The target is the alkaline phosphatase synthesis transcriptional regulatory protein PhoP from Pirellulaceae, possibly a single domain of it.

Target sequence: MSRSTNAKILLVEAERVLADLTAFRLELLGYDLTVVSEGAQARDYLRRSPIDLMIVDTKLPEGDGIEWLTELRLEFKADDFPVMMFSLDPSLESVRRAILAGAQDYLITPFDPTVLEEKVQNLLMLGVTA

Starting minibinder: DPEIFRRVQRRLERYLGTFRDPRARELAARLYQAIARFKGNDRFFRKADKILDRMEAASLSEERISWVLSNLRRLARRVAAQ

Folding the sequences together gives this model.
């Protein structure tokens, strides 16, 4: 199985500075970034277009992004694409909630760029092997 | 576009004169020095200008401002090395 040279990443992030920096950094690595600021926009996009990875903040304008992911996973399974959470909350409780909701990884923000790049690479490699 | 480079440069000069936090001022100075090496990269400067504009509008904490400037400096160094 071969992956596109431009793996498609959907970033769901309402904080514009974080979204822009994340997208710019990942674009420089050769990824195809789509950025939306709301869960509803993300869901509409996913129904039209396949992706290779979703990154979603635990804080969305609609509310709790972990709860949003729980509902999304009724329609899009982990085998469809991996999910990484962005969050200001470093607690093990939040991490556990995210994993139970269907996320494959969790990154505390503001992040170390090296950690972001490693986690993205790892998650995209898991999709290839699956 | 030489104008986009100058806009980023002017923003950073303003930060050096107005930021009260020493760490943020240091990072602004380091970014200013980093971009002087490759002023012809319009894509980088358009992205950086937009990010700095949004940072100014967002009333971010000094800690978050330092993170933004550090991240942009590291991006500038990566772009310059390519």
């Amino acid at each position: 199985m071969s992956r596109s040279t431009n793996a498609k990443i959907l970033l769901v992030e309402a904080e514009r500075v974080l979204a822009d920096l994340t997208a710019f950094r990942l674009e420089l690595l050769g990824y195809d970034l789509t950025v939306v600021s709301e869960g509803a926009q993300a869901r509409d996009y996913l129904r039209r277009s396949p992706i290779d990875l979703m990154i979603v903040d635990t804080k969305l304008p609609e509310g709790d992004g972990i709860e949003w992911l729980t509902e999304l996973r009724l329609e899009f399974k982990a085998d469809d694409f991996p999910v990484m959470m962005f969050s200001l909350d470093p607690s093990l409780e939040s991490v556990r909630r995210a994993i139970l909701a269907g996320a494959q990884d969790y990154l505390i923000t503001p992040f170390d760029p090296t950690v972001l790049e490693e986690k993205v690479q790892n998650l995209l490699m898991l999709g290839v092997t699956a | 576009d030489p104008e986009i480079f100058r806009r980023v440069q002017r923003r950073l000069e303003r930060y050096l004169g107005t930021f009260r936090d020493p760490r943020a001022r240091e990072l602004a100075a380091r970014l200013y020095q980093a971009i002087a090496r490759f002023k012809g990269n319009d894509r980088f400067f358009r992205k950086a200008d937009k990010i700095l504009d949004r940072m100014e509008a967002a009333s971010l904490s000094e800690e978050r401002i330092s993170w933004v400037l550090s991240n942009l400096r590291r991006l500038a160094r990566r772009v310059a090395a390519q």

All structures and outcomes described here came from computational prediction, and none was measured.

## Variant 1: K47W, I51A, L75A

With K47W, I51A and L75A on the binder, predicted affinity fell far below that of the starting design. In helix 3, Lys47 had lain against the target's Phe24 and formed a salt bridge with Glu27, while Ile51 had covered Asp20 and Leu21. In helix 4, Leu75 had met Phe24 and Arg25. The variant could not be placed reliably, plausibly because it removed a charge pair and shortened two hydrophobic side chains.

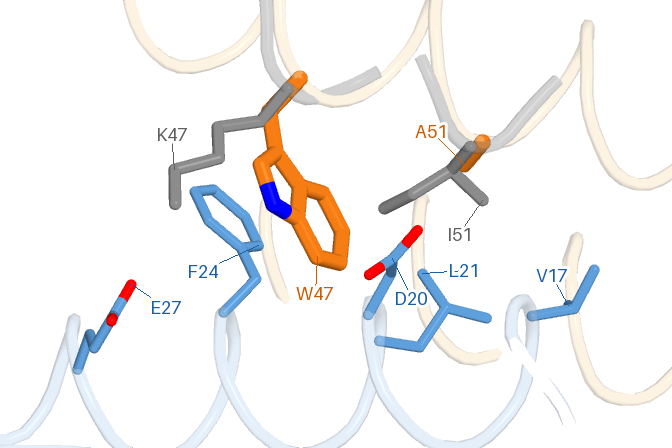
K47W and I51A near target Asp20, Leu21, Phe24 and Glu27, with old side chains gray, new ones orange and target residues blue. Each close-up shows one of several predicted models, with close polar atoms joined by dashes; a bond that most other predictions lack is treated as absent in the text.

## Variant 2: K47F, L72Y

Binding was modelled for K47F with L72Y, which hurt it severely and left no dependable complex. Phenylalanine could not replace the salt bridge from Lys47 to target Glu27. Tyrosine may also have been too bulky where Leu72, in helix 4, had rested on target Leu21.

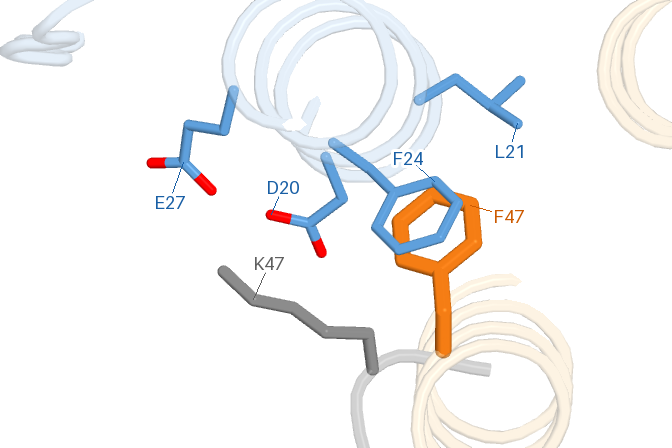
K47F beside target Phe24 and Glu27.

## Variant 3: R43V, R54Q, L60K

For the R43V, R54Q and L60K variant, predicted binding strength shrank sharply. The binder's helix 3 arginines had formed salt bridges, Arg43 with target Glu27 and Arg54 with Asp20, while Leu60 in a loop had touched Val17. No credible binding arrangement emerged. Losing both bridges and putting a charge beside Val17 probably outweighed any relief of repulsion between Arg54 and target Arg16.

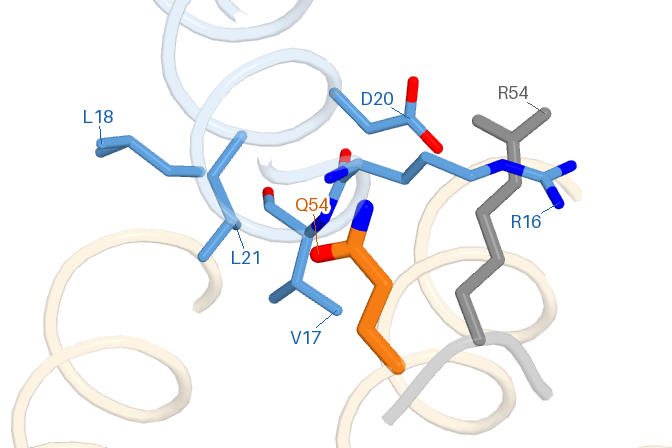
R54Q near target Arg16 and Asp20, with the variant overlaid on the earlier design's pose.

## Variant 4: W67I, N71Y

In the models, W67I with N71Y appeared highly unfavorable to binding, and the binder's position became uncertain. Trp67, in helix 4, had spanned target Leu18, Leu21, Pro110 and Phe111 and hydrogen-bonded to the Phe111 backbone. Isoleucine offered neither that breadth nor a donor. Asn71 had touched Leu21 and hydrogen-bonded to Arg25, and the separate effect of enlarging it was unknown.

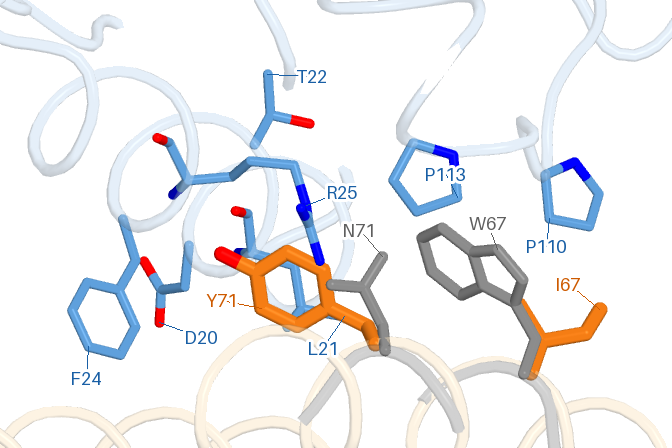
N71Y and W67I near target Leu21, Arg25 and Pro110, with the variant superimposed on the earlier design's pose.

## Variant 5: F44S, K47L

On this prediction, F44S with K47L made binding much weaker. Both binder residues had leaned on target Phe24 from helix 3. Serine gave up an aromatic contact, and leucine could not pair with Glu27. Either loss might explain why no trustworthy complex was found.

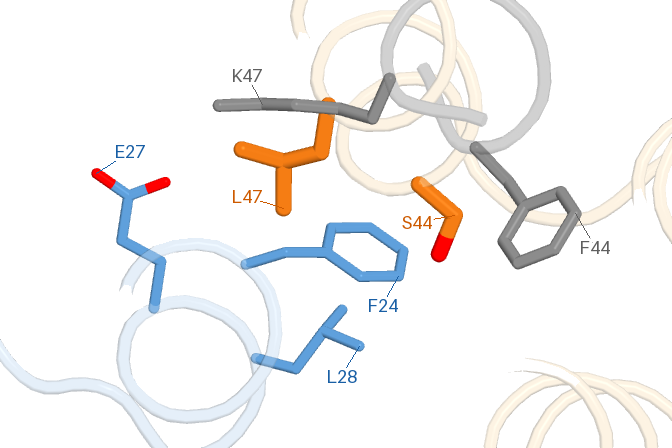
K47L and F44S beside target Phe24, Glu27 and Leu28.

## Variant 6: V68A, L75I, R78Y

The takeaway for V68A, L75I and R78Y in helix 4 was that computed binding deteriorated greatly. Val68 had nestled against target Val17 and Leu21, which alanine only grazed. Ile75 kept Phe24 but lost Arg25, and Tyr78 lay against Arg25 in place of the old salt bridge to Glu117.

Elsewhere, binder Arg43 lost its bridge to Glu27, Asn71 its hydrogen bond to Arg25, and Val79 its contact with Leu28. This suggested a general loosening that could not be assigned to one substitution.

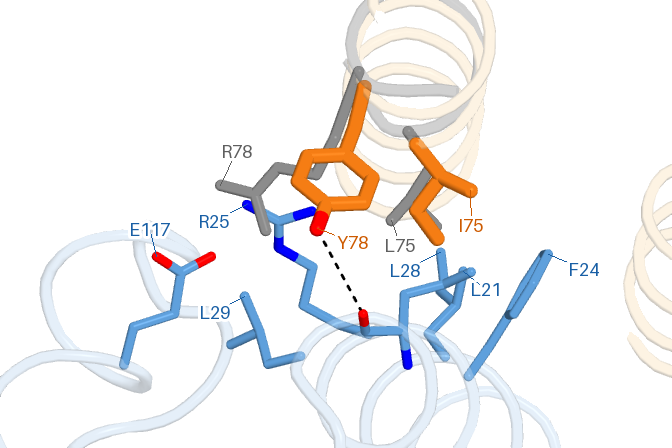
L75I and R78Y among target Phe24, Arg25, Leu28 and Glu117.

## Variant 7: F44Y, I51A, R64K

With F44Y, I51A and R64K on the binder, expected affinity decreased steeply, and no reliable complex remained. Tyrosine added a hydroxyl near target Phe24, and alanine reduced the cover over Asp20 and Leu21. Lysine kept the charge of Arg64, in helix 4, but may not have reproduced its contacts with Glu15 and Pro110. I51A had now appeared in two poor variants, though never alone.

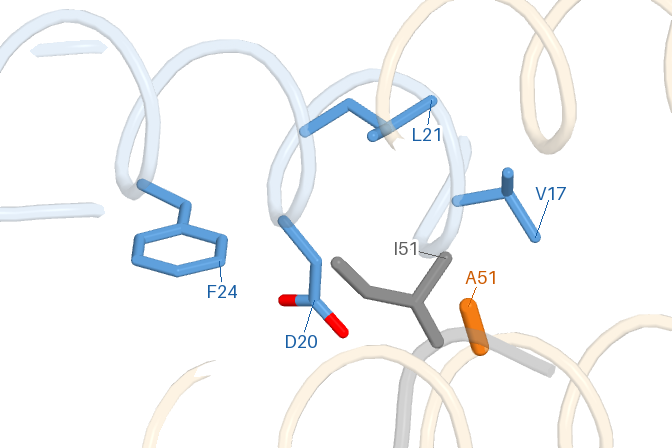
I51A near target Asp20 and Leu21, with the variant laid over the earlier design's pose.

## Variant 8: W67F

Binding was modelled for W67F alone, which damaged it badly and left the binder without a convincing placement. Phenylalanine was still aromatic, but had less surface for the target's hydrophobic patch and no ring NH for the Phe111 backbone. Tryptophan's size, its hydrogen bond or both apparently mattered. The starting sequence remained the working design.

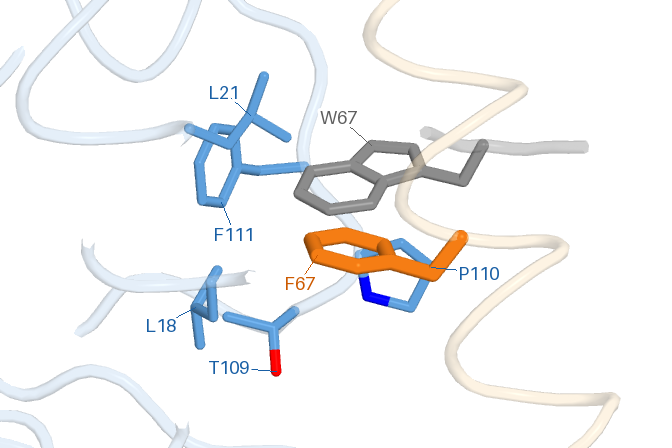
W67F beside target Leu18, Leu21, Pro110 and Phe111.

## Variant 9: D1S, L60F, R64Y

For the D1S, L60F and R64Y variant, predicted binding strength grew. Phe60 kept leucine's contact with target Val17 and also reached Glu15. Tyr64 exchanged the salt bridge to Glu15 for a hydrogen bond, retained Pro110 and added Val17. Binder residue 1 had no consistent contact in either form.

Broader aromatic cover around Val17 probably explained the gain, even though binder Val68 slipped off Leu21. All three substitutions entered the working design.

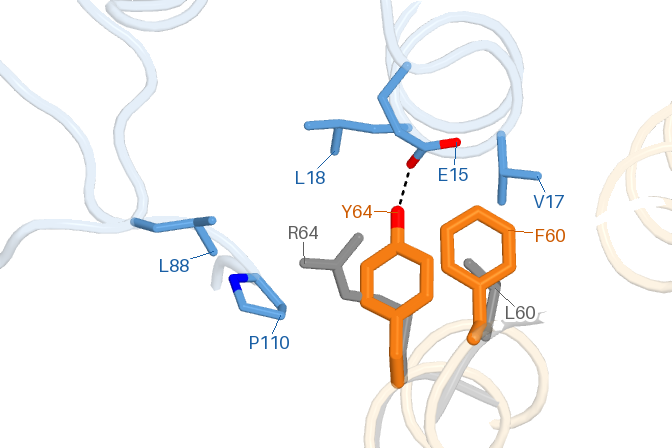
R64Y and L60F around target Glu15, Val17 and Pro110.

## Variant 10: K47M, L75W, V79Y

Placed in the working design, K47M, L75W and V79Y appeared strongly unfavorable to predicted binding. No dependable complex was obtained. Methionine resembled lysine in length but had no charge for target Glu27. The large rings may also have crowded the end of helix 4, where Leu75 had met Phe24 and Arg25, and Val79 had met Leu28.

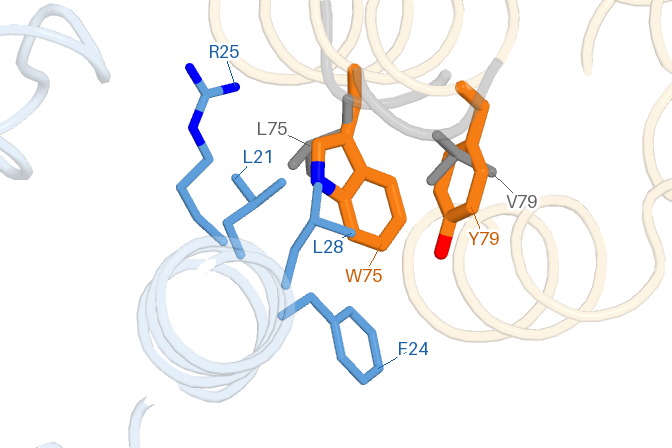
L75W and V79Y near target Phe24, Arg25 and Leu28.

## Variant 11: K47R

On this prediction, K47R made binding stronger, and it was carried forward. Like lysine, arginine lay against target Phe24 and formed a salt bridge with Glu27, so the contacts alone did not explain the gain. Its flat guanidinium group may have suited the neighboring ring and carboxylate better.

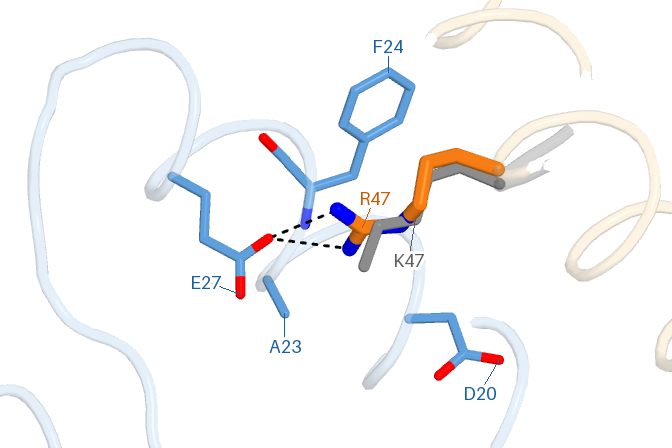
K47R beside target Phe24 and Glu27.

## Variant 12: K50R, F60M, N71L

The takeaway for K50R, F60M and N71L was a steep decline in computed binding. Lys50, in helix 3, had only brushed target Asp20. Methionine removed the ring over Glu15 and Val17, and leucine gave up the side-chain hydrogen bond from Asn71 to Arg25. With no reliable model of the complex, the cause stayed unresolved.

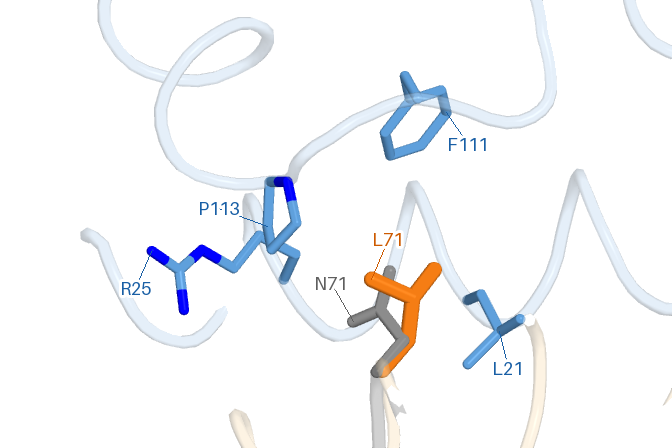
N71L among target Leu21, Arg25, Phe111 and Pro113.

## Variant 13: R47N

With R47N on the binder, predicted affinity dropped far below that of the working design. Asparagine still touched target Phe24, but the salt bridge to Glu27 disappeared. Farther away, binder Tyr64 lost Pro110 and Asn71 lost its backbone hydrogen bond with Arg25. This single substitution supported the need for a long, positive side chain at position 47, as every uncharged replacement there had appeared in a much poorer variant.

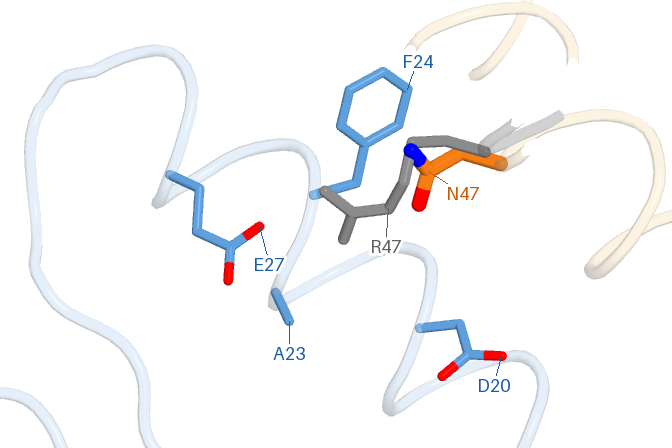
R47N beside target Phe24 and Glu27.

## Variant 14: F38V, N71M, R74Y

Binding was modelled for F38V, N71M and R74Y, which together helped it and joined the working design. Met71 gave up the hydrogen bonds to target Arg25 but extended its contacts from Leu21 to Phe111 and Pro113. Tyr74, also in helix 4, kept Pro113 and gained Arg25, surrendering a salt bridge to Asp112 and a hydrogen bond to Thr114. Binder Arg78 lost its bridge to Glu117 too. Residue 38, in helix 2, made no lasting target contact.

Nonpolar packing apparently outweighed the polar losses. Flexible methionine may have fitted where tyrosine and leucine did not, but none was tested alone at position 71.

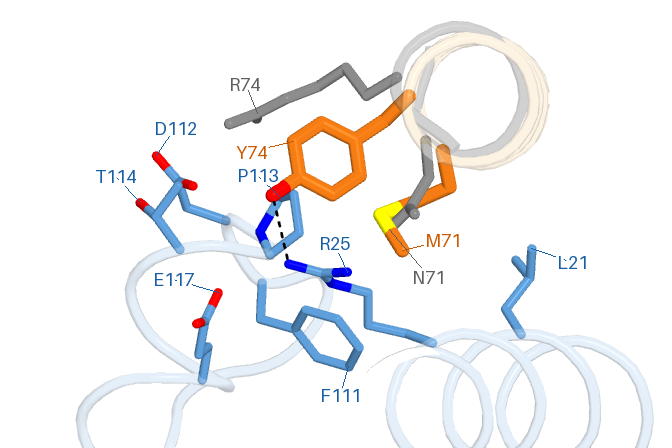
R74Y and N71M near target Leu21, Arg25, Phe111 and Pro113.

## Variant 15: M55N, F60Q, Y74F

For the M55N, F60Q and Y74F variant, predicted binding strength shrank considerably. Residue 55, in helix 3, only skimmed target Val17 before and after. Gln60 lost Val17 and scarcely reached Glu15, while binder Tyr64 lost Pro110 and Val68 lost Val17. Phe74 kept Arg25 and Pro113 and added Thr114, and Arg78 regained its bridge to Glu117. The damage clustered around Val17, making F60Q the likeliest cause, though it was not isolated.

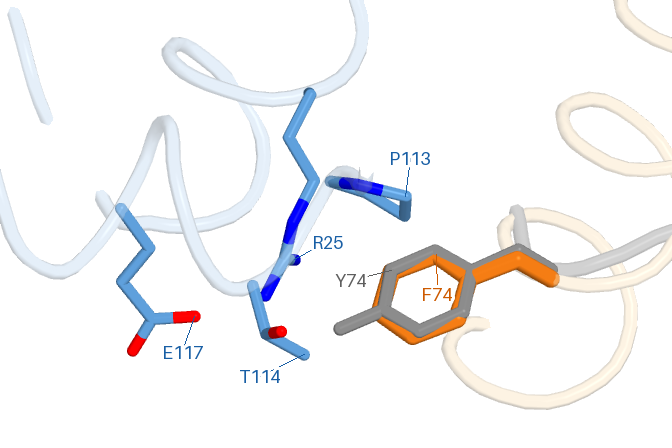
Y74F near target Arg25, Pro113, Thr114 and Glu117.

## Variant 16: L75I, R78W

In the working design, L75I with R78W appeared favorable to predicted binding, and both were kept. Ile75 preserved leucine's contacts with target Phe24 and Arg25. Arg78 had sat close to the like-charged Arg25, whereas Trp78 lay against both Arg25 and Leu28, the latter no longer touched by binder Val79.

Replacing repulsion with packing was a plausible explanation. A similar pair, L75I and R78Y, had fared poorly alongside V68A, so the choice of ring or the surrounding residues probably mattered.

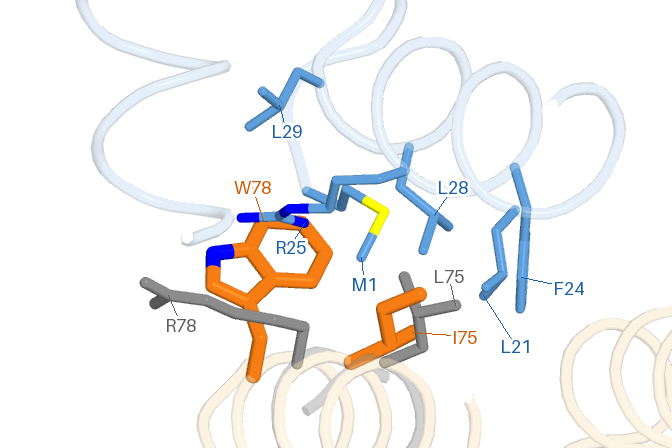
L75I and R78W beside target Phe24, Arg25 and Leu28.

## The resulting design

Variant 16 was the best overall, with a confidently modelled interface and predicted binding far better than at the start. It carried D1S, F38V, K47R, L60F, R64Y, N71M, R74Y, L75I and R78W.

Final sequence: SPEIFRRVQRRLERYLGTFRDPRARELAARLYQAIARVKGNDRFFRRADKILDRMEAASFSEEYISWVLSMLRYIARWVAAQ

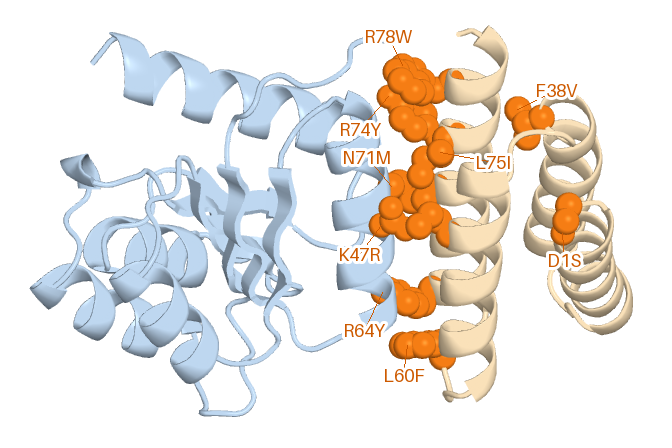
The whole final complex, with the target pale blue, the binder pale orange and side chains that differ from the start as orange spheres.

## What the predictions favored

The predictions favored broad hydrophobic cover from binder helices 3 and 4, edged by charge pairs. The clearest preferences, each tested singly, were tryptophan at binder position 67, against target Leu18, Leu21, Pro110 and Phe111, and arginine at 47, against Phe24 and Glu27.

The remaining evidence came from combined substitutions. Around target Glu15 and Val17, the models favored binder Phe60 and Tyr64. Around Arg25, Leu28 and Pro113, they favored Met71, Tyr74 and Trp78 over asparagine and arginines, with Tyr74 also hydrogen-bonding to Glu117 in the final model. Binder Phe44, Ile51, Val68, Leu72 and Ile75 covered the target's Leu21 and Phe24 stretch, while Arg54 paired with Asp20.

The changes to avoid, on these predictions, were removing the positive charge at binder position 47 and shrinking Trp67. Less certainly, the models disfavored alanine or serine in the hydrophobic center, bulky rings at 72, 75 or 79, and polar residues at 60.